# Side-chain requirements of a minibinder against a Kribbella RidA family protein

The target was a RidA family protein from Kribbella. The site considered here was a largely helical surface, bordered by loops and bearing both polar and nonpolar side chains.

Target sequence: MTIERSNPDGLHATPGYHHVTRVQADTLIYLAGQCPLQASGELAAGGLQGQTAQVIANILTALKSAGATPDNVVRTVIYVASSDRDELGAVWTQLNESPLAPAFTTASTLLGVAQLGFTGQLVEIDVTAAL

Starting sequence of the 69-residue minibinder: DSEERELMVELYLLAREYDLAILTVKRETEDGIKVIIVIFTDDPVELEIDDMTYDEIYDAVEEILKELQ

Here is the predicted structure of the unmutated complex.
């Protein structure tokens, strides 16, 4: 299994992710979009910051259950229910300062969206891993 | 630091067993920059960890989580 992360000449500098992730692996692991819900089904407290912390924990749990680590992540899409770029940046910073940080060195997309699916939901993250 | 990252993974997973989330922040205080674990409830609980060992941090977080149940 190989995962190669690169930034080709001629593409802009990035804040930690890589433009290209090349994968040769036996298994692809798709996580459902991870939402800031507790195991009970309740929305995590603490607004965007607390919800992002909950999504991090949920991703770590799901990766562990699949036999993967954050280093095995090959794709992320980060959705933030906000029109404020400072909030998008704060989510990016929180992810990169968390134990999930290696996951965000891969090919990644960060979007502000109008709404997410659960009432009060401010963040959701799609993750794909490879083994 | 891989040991610090592994500790943080363990703490995130531990908090999840109590249906809670945590975050580590650096915060400037009167005594300089402190490293703080924030445990998210409606009224977040904070723990300063600068002078604590890995085992002390884990035990302290676990105790707080039990109290919050």
């Amino acid at each position: 299994m190989t995962i190669e992360r690169s930034n080709p000449d001629g593409l802009h500098a990035t804040p930690g992710y890589h433009h290209v992730t090349r994968v040769q692996a036996d298994t692809l692991i798709y996580l459902a979009g991870q939402c800031p819900l507790q195991a009970s089904g309740e929305l995590a407290a603490g607004g965007l910051q607390g919800q992002t912390a909950q999504v991090i924990a949920n991703i770590l749990t799901a990766l562990k259950s699949a036999g993967a680590t954050p280093d095995n992540v090959v794709r992320t899409v980060i959705y933030v229910a906000s029109s404020d770029r400072d909030e998008l940046g704060a989510v990016w910073t929180q992810l990169n300062e968390s134990p999930l940080a290696p996951a965000f060195t891969t090919a990644s997309t960060l979007l502000g969206v109008a709404q997410l699916g659960f009432t009060g939901q401010l963040v959701e993250i799609d993750v794909t891993a490879a083994l | 630091d891989s040991e610090e990252r592994e500790l943080m993974v363990e703490l995130y997973l531990l908090a999840r067993e109590y249906d809670l989330a945590i975050l580590t922040v650096k915060r400037e205080t009167e005594d300089g920059i402190k490293v703080i674990i924030v445990i998210f409830t409606d009224d977040p609980v904070e723990l300063e960890i600068d002078d604590m060992t890995y085992d002390e941090i884990y035990d302290a977080v676990e105790e707080i989580l039990k109290e919050l149940q």

All structures and outcomes described here were computed predictions, and none was measured experimentally. A script chose the mutations, and each variant was built on and compared with the working design, meaning the best design up to that point. The starting design could not be placed reliably on the target, so its contacts were unknown.

## 1. M8V/R16E

In the binder's first helix, Met8 became valine and Arg16 became glutamate, neither having had known partners. The pair was predicted to be damaging. The binding mode remained uncertain, and the effects of a branched helical residue and a charge reversal could not be separated.

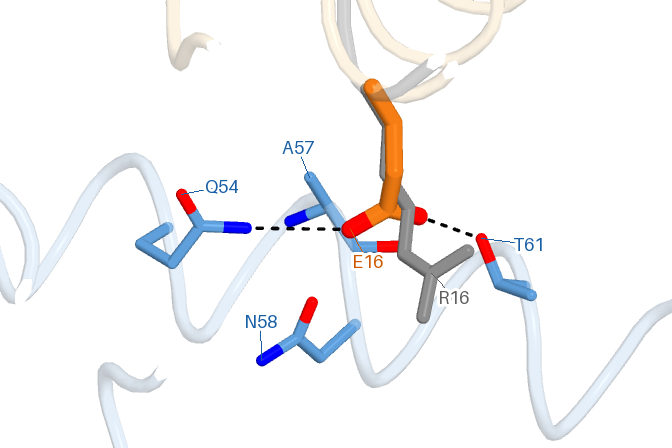
R16E, with the old side chain in gray, the new one in orange, and target Gln54, Ala57, Asn58 and Thr61 in blue. Only one of the repeated predictions is pictured each time, with dashes for its possible hydrogen bonds; the text follows the consensus of the predictions, so the two can differ.

## 2. R16Y

Binder Arg16, its contacts still undefined, was changed to tyrosine. The mutation was predicted to be tolerated and was not kept. Exchanging the positive charge for an aromatic ring left the placement unresolved.

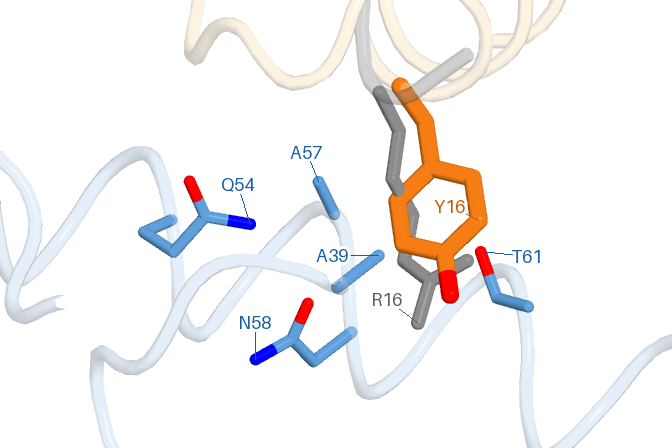
R16Y beside target Ala39, Gln54, Ala57, Asn58 and Thr61.

## 3. A21F

Phenylalanine replaced Ala21, a binder loop residue without established contacts. The change was predicted to be damaging. The ring may have been too bulky, although no dependable structure was available to confirm this.

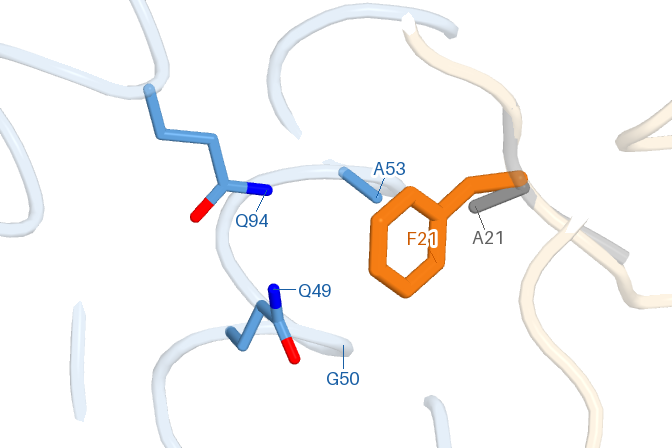
A21F, with the old binder overlaid on the new pose, near target Gln49, Gly50, Ala53 and Gln94.

## 4. R5V/A21E

This variant replaced Arg5 in the binder's first helix with valine and Ala21 in the loop with glutamate. Neither original residue had assignable contacts. Together the mutations were predicted to be damaging, and with the complex still poorly defined, neither could be singled out.

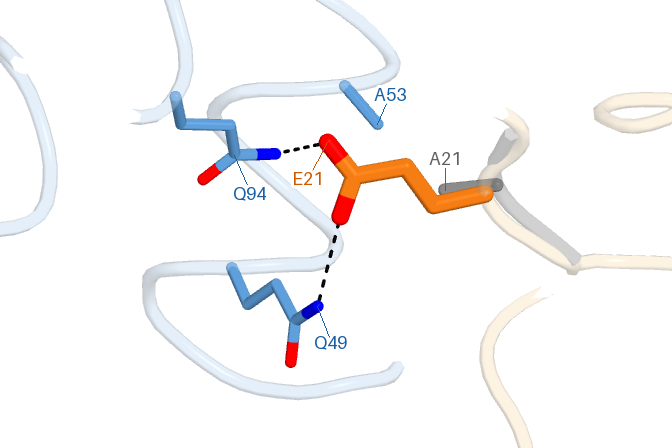
A21E, with the old binder overlaid on the new pose, near target Gln49, Ala53 and Gln94.

## 5. Y12F

Tyr12 in the binder's first helix, whose partners were unknown, lost its hydroxyl group. This was predicted to be damaging. The result suggested a role for the hydroxyl, but the placement was too uncertain to reveal one.

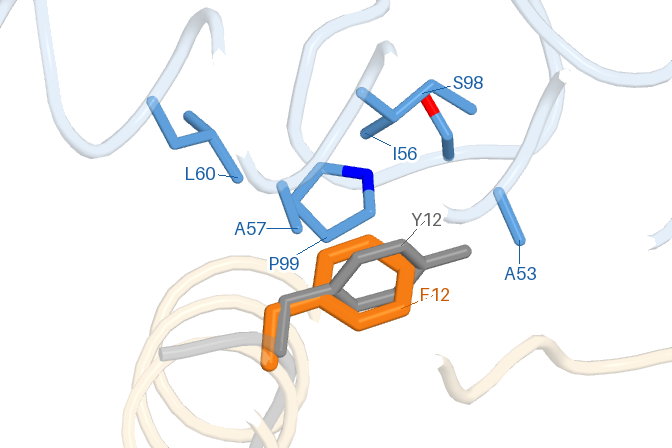
Y12F among target Ala53, Ile56, Ala57, Leu60, Ser98 and Pro99.

## 6. L13P

Proline replaced the neighbouring binder residue, Leu13, which also lacked defined contacts. A damaging effect was predicted, and no reliable binding mode emerged. Proline cannot donate a backbone hydrogen bond and probably disturbed the helix.

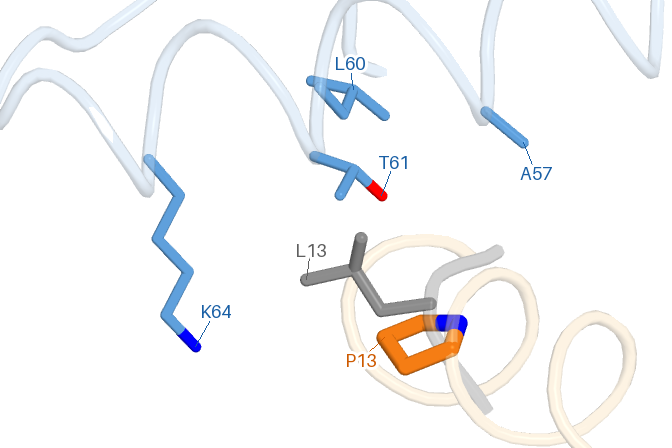
L13P near target Ala57, Leu60, Thr61 and Lys64.

## 7. R5K

Binder Arg5, with no partners yet assigned, became lysine. The exchange was predicted to be damaging. Contacts remained unresolved, but since both residues are cationic, charge alone seemed insufficient at this position.

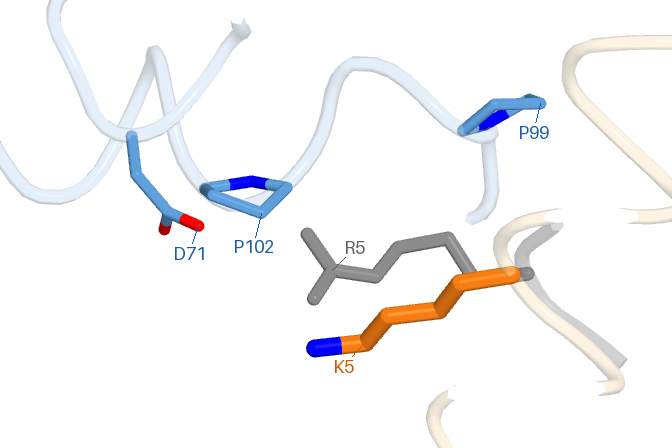
R5K with target Asp71, Pro99 and Pro102.

## 8. L23N/F40K

Two hydrophobic binder residues with unknown contacts became polar: Leu23 in the first strand changed to asparagine, and Phe40 in a loop to lysine. The combination was predicted to be tolerated, and the starting sequence remained the working design. Asn23 rested against target Glu97 and Lys40 grazed it, but these contacts brought no net benefit.

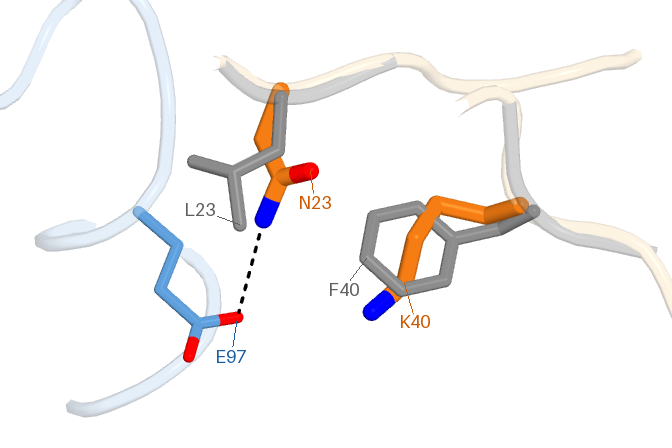
L23N/F40K, with the old binder overlaid on the new pose, beside target Glu97.

## 9. V9I

Val9 in the binder's first helix, without known contacts, was enlarged to isoleucine. The mutation was predicted to be advantageous and entered the working design. The binder now had a defined placement, with Ile9 lying against target Leu60 and Pro99. The added carbon plausibly gave a better fit to this nonpolar patch.

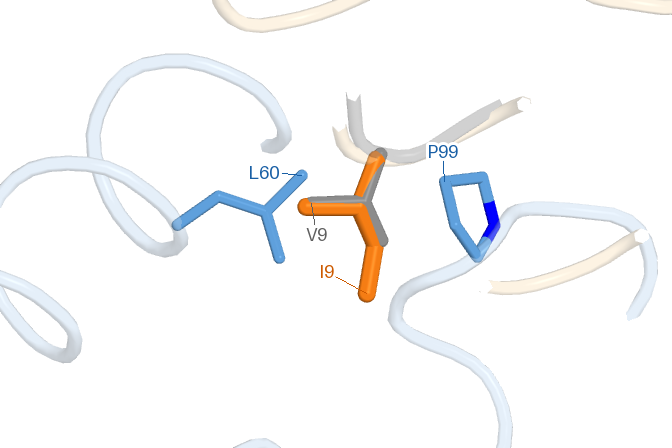
V9I with target Leu60 and Pro99.

## 10. I22L

Ile22 in the binder's first strand, which made only marginal contact with target Ala53, became leucine. This change was predicted to be strongly advantageous and was carried forward. Leu22 made the same marginal contact, so its contacts did not explain the gain. Moving the side-chain branch away from the backbone may have improved packing within the binder.

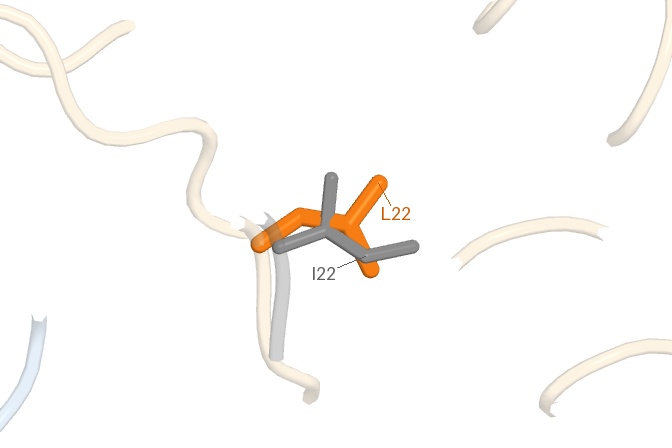
I22L, with no target residue close enough to be drawn.

## 11. V25E

Further along that strand, glutamate replaced binder Val25, which had no persistent contact with the target. Predicted to be advantageous, the mutation was retained. Glu25 only brushed target Gln49. A polar side chain may have suited the surroundings of that amide better, though so slight a contact was weak evidence.

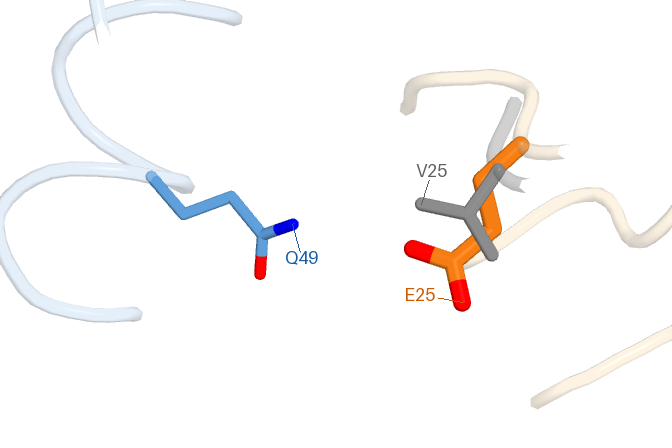
V25E near target Gln49.

## 12. D19G

Binder loop residue Asp19, which lay against target Gln38 and formed a backbone hydrogen bond to it, was reduced to glycine. The mutation was predicted to be tolerated and was not adopted. Gly19 kept the hydrogen bond but lost the packing, while binder Arg16 gained a hydrogen bond to target Thr61. Either the backbone supplied the useful interaction at position 19, or the loss and gain cancelled.

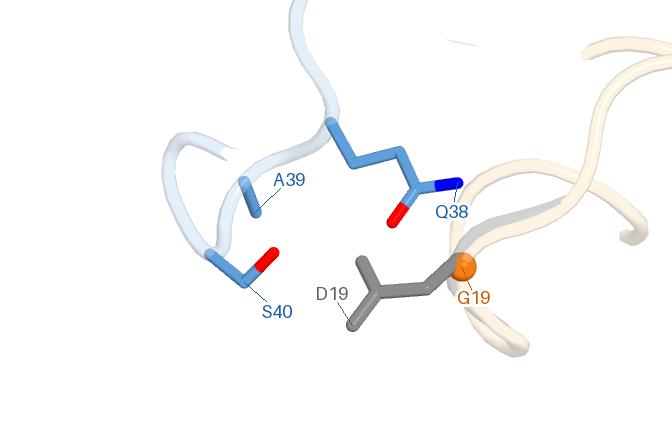
D19G beside target Gln38, Ala39 and Ser40.

## 13. R16Q

Glutamine replaced binder Arg16, which packed against target Ala57 and Thr61 and hydrogen-bonded to Asn58. The exchange was predicted to be tolerated, leaving the working design unchanged. Gln16 preserved the Ala57 and Asn58 interactions and met Thr61 through a hydrogen bond instead of packing. Binder Glu25 also gained a hydrogen bond to target Gln49. Such bonds compete with water, which may explain the lack of net gain.

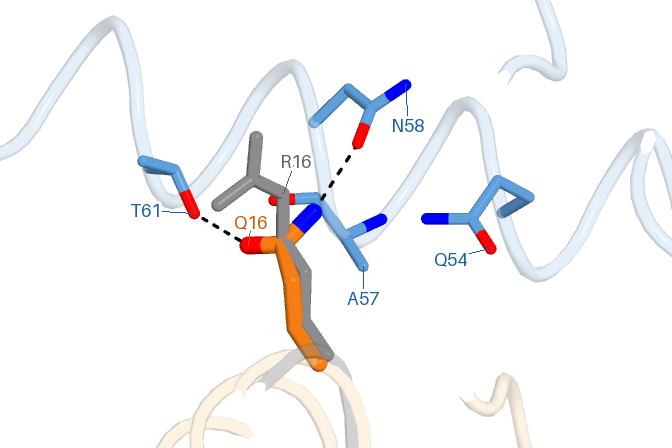
R16Q with target Gln54, Ala57, Asn58 and Thr61.

## 14. I33L

Ile33, in the binder's second strand and without lasting target contact, became leucine. This variant was predicted to be tolerated and was set aside. Leu33 likewise stayed out of the interface, and the fold apparently accommodated either isomer.

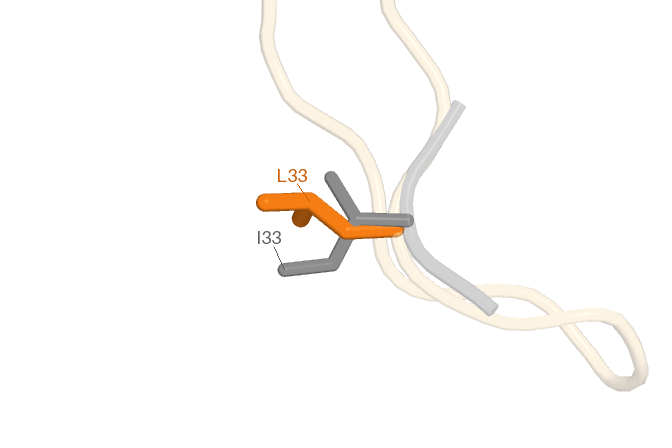
I33L, with no target residue near enough to be shown.

## 15. R16Q/L23M

Glutamine at binder position 16 was paired with methionine at position 23. Arg16 had engaged target Ala57, Asn58 and Thr61, while Leu23 had rested on target Gln49 and Gln94. The pair was predicted to be advantageous, and both mutations joined the working design.

Gln16 again packed against Ala57 and hydrogen-bonded to Asn58 and Thr61, and Met23 kept the partners of leucine. Because R16Q alone had been neutral in the same background, the gain probably depended on methionine, by itself or together with glutamine. Its flexible, unbranched chain may have fitted the target glutamines more closely.

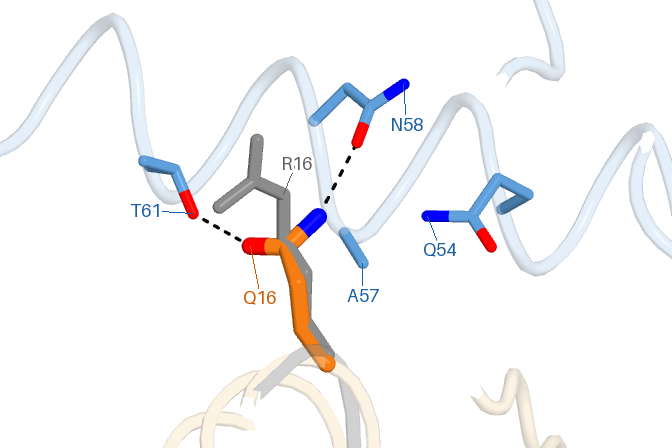
R16Q in the double variant, with target Gln54, Ala57, Asn58 and Thr61.

## 16. D19E/F40L

In the binder's loops, Asp19 became glutamate and Phe40 became leucine. Asp19 had contacted target Gln38, and Phe40 had covered target Gln49, Gly50 and Ala53. The variant was predicted to be severely damaging.

Glu19 retained the Gln38 interactions and added hydrogen bonds to the backbone and side chain of target Ser40, whereas Leu40 reached only Gly50. Losing a broad ring over the shallow glycine and alanine surface was a plausible cause, although neither mutation was tested alone.

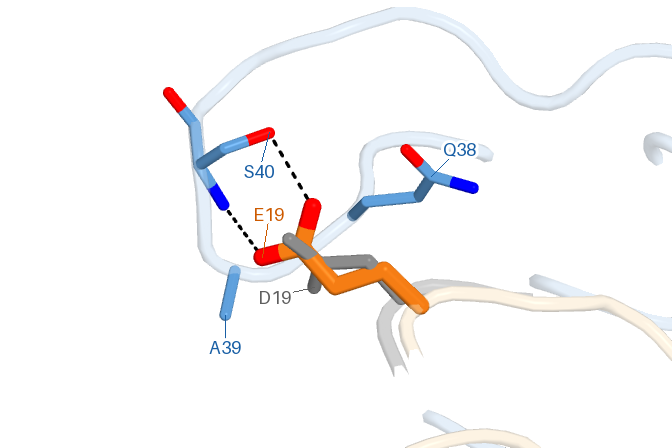
D19E beside target Gln38, Ala39 and Ser40.

## 17. F40Y

Binder Phe40, lying across target Gln49, Gly50 and Ala53, became tyrosine. The added hydroxyl was predicted to be damaging. Tyr40 kept those partners and also reached target Gly46, and binder Asp19 gained a hydrogen bond to the backbone of target Ser40. However, binder Met23 lost its packing against Gln49. The hydroxyl may have shifted neighbouring contacts or been costly to remove from water.

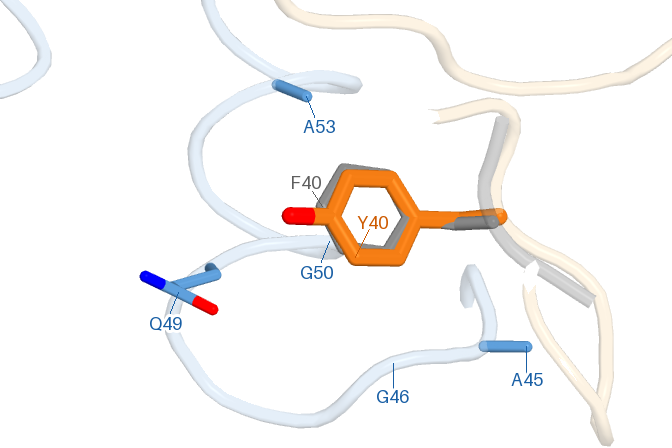
F40Y with target Ala45, Gly46, Gln49, Gly50 and Ala53.

## 18. I9W

Tryptophan replaced binder Ile9, which sat against target Leu60 and Pro99. The substitution was predicted to be damaging. Trp9 kept Leu60 but left Pro99 for target Thr69 and Pro70, while binder Asp19 gained contact with target Ala39 and a hydrogen bond to the Ser40 backbone. The indole was probably too large for a patch that isoleucine filled better than valine.

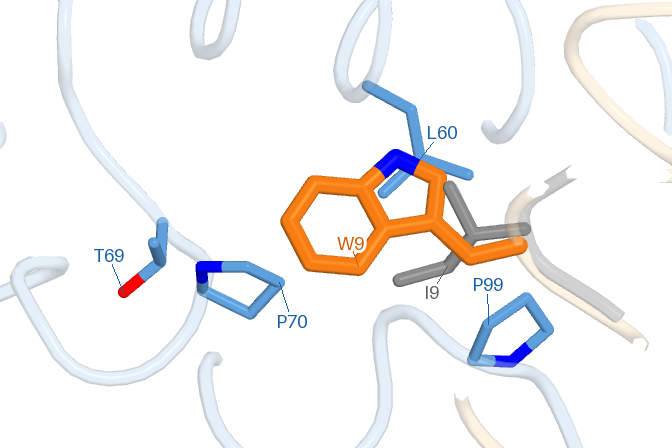
I9W with target Leu60, Thr69, Pro70 and Pro99.

## 19. L13M

Binder Leu13, in contact with target Leu60 and Thr61, became methionine. The mutation was predicted to be tolerated and was not retained. Met13 touched the same residues, suggesting that either helix-compatible hydrophobic side chain could serve.

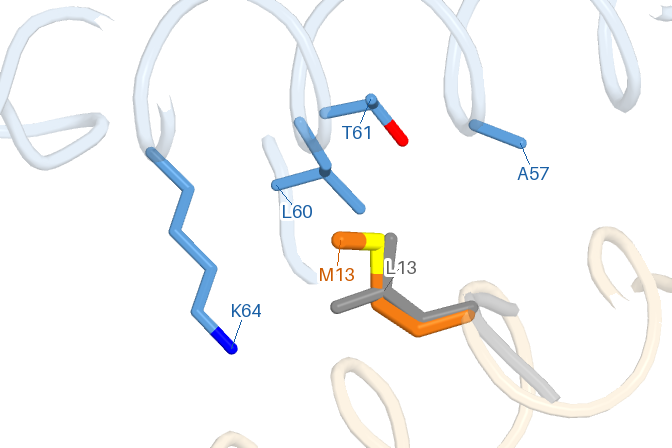
L13M near target Ala57, Leu60, Thr61 and Lys64.

## The final design and the preferences of the site

The best design came from variant 15 and carried V9I/R16Q/I22L/L23M/V25E. It was predicted to be far better than the starting design, and its interface was modelled with confidence.

Final sequence: DSEERELMIELYLLAQEYDLALMTEKRETEDGIKVIIVIFTDDPVELEIDDMTYDEIYDAVEEILKELQ

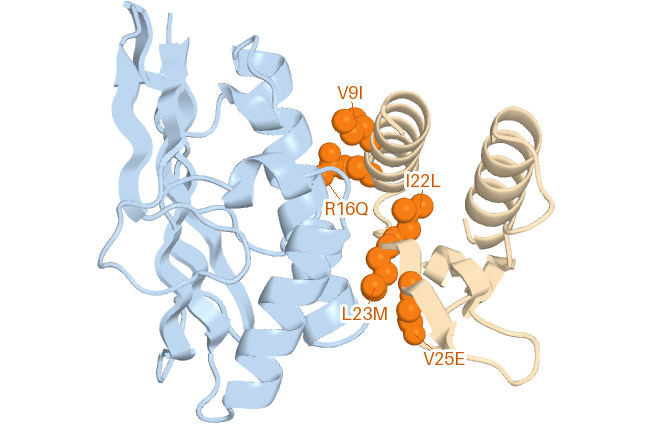
The final complex, with the target in pale blue, the binder in pale orange, and side chains that differ from the start as orange spheres.

The predictions favored a binder helix covering the target's nonpolar patch around Leu60 and Pro99. Isoleucine suited binder position 9 better than valine or tryptophan. Tyr12, preferred to phenylalanine, spanned target Ile56, Ala57, Leu60 and Pro99, while leucine or methionine served at position 13. Binder Met8 also met Pro99, and Arg5, preferred to lysine, lay against target Pro99 and Pro102. At position 16, glutamine or arginine supplied a hydrogen bond to target Asn58.

Beyond the helix, the predictions favored phenylalanine at binder position 40 over target Gln49, Gly50 and Ala53, and, in the presence of Gln16, methionine at position 23 against target Gln49 and Gln94. The small binder residue Ala21 fitted against target Ala53 and Gln54, and position 19 held target Gln38 through a backbone hydrogen bond. Binder Leu22 and Glu25 were favored despite minimal target contact, Leu22 strongly so.

The predictions argued against proline at position 13, large aromatic residues at positions 9 and 21, and tyrosine or possibly leucine at position 40. The unfavorable results at positions 5, 12, 13 and 21 arose before the binder had a reliable placement, so their structural basis was less certain. Additional hydrogen bonds to target Ser40 never accompanied an improvement, and the predictions favored keeping the existing packing intact.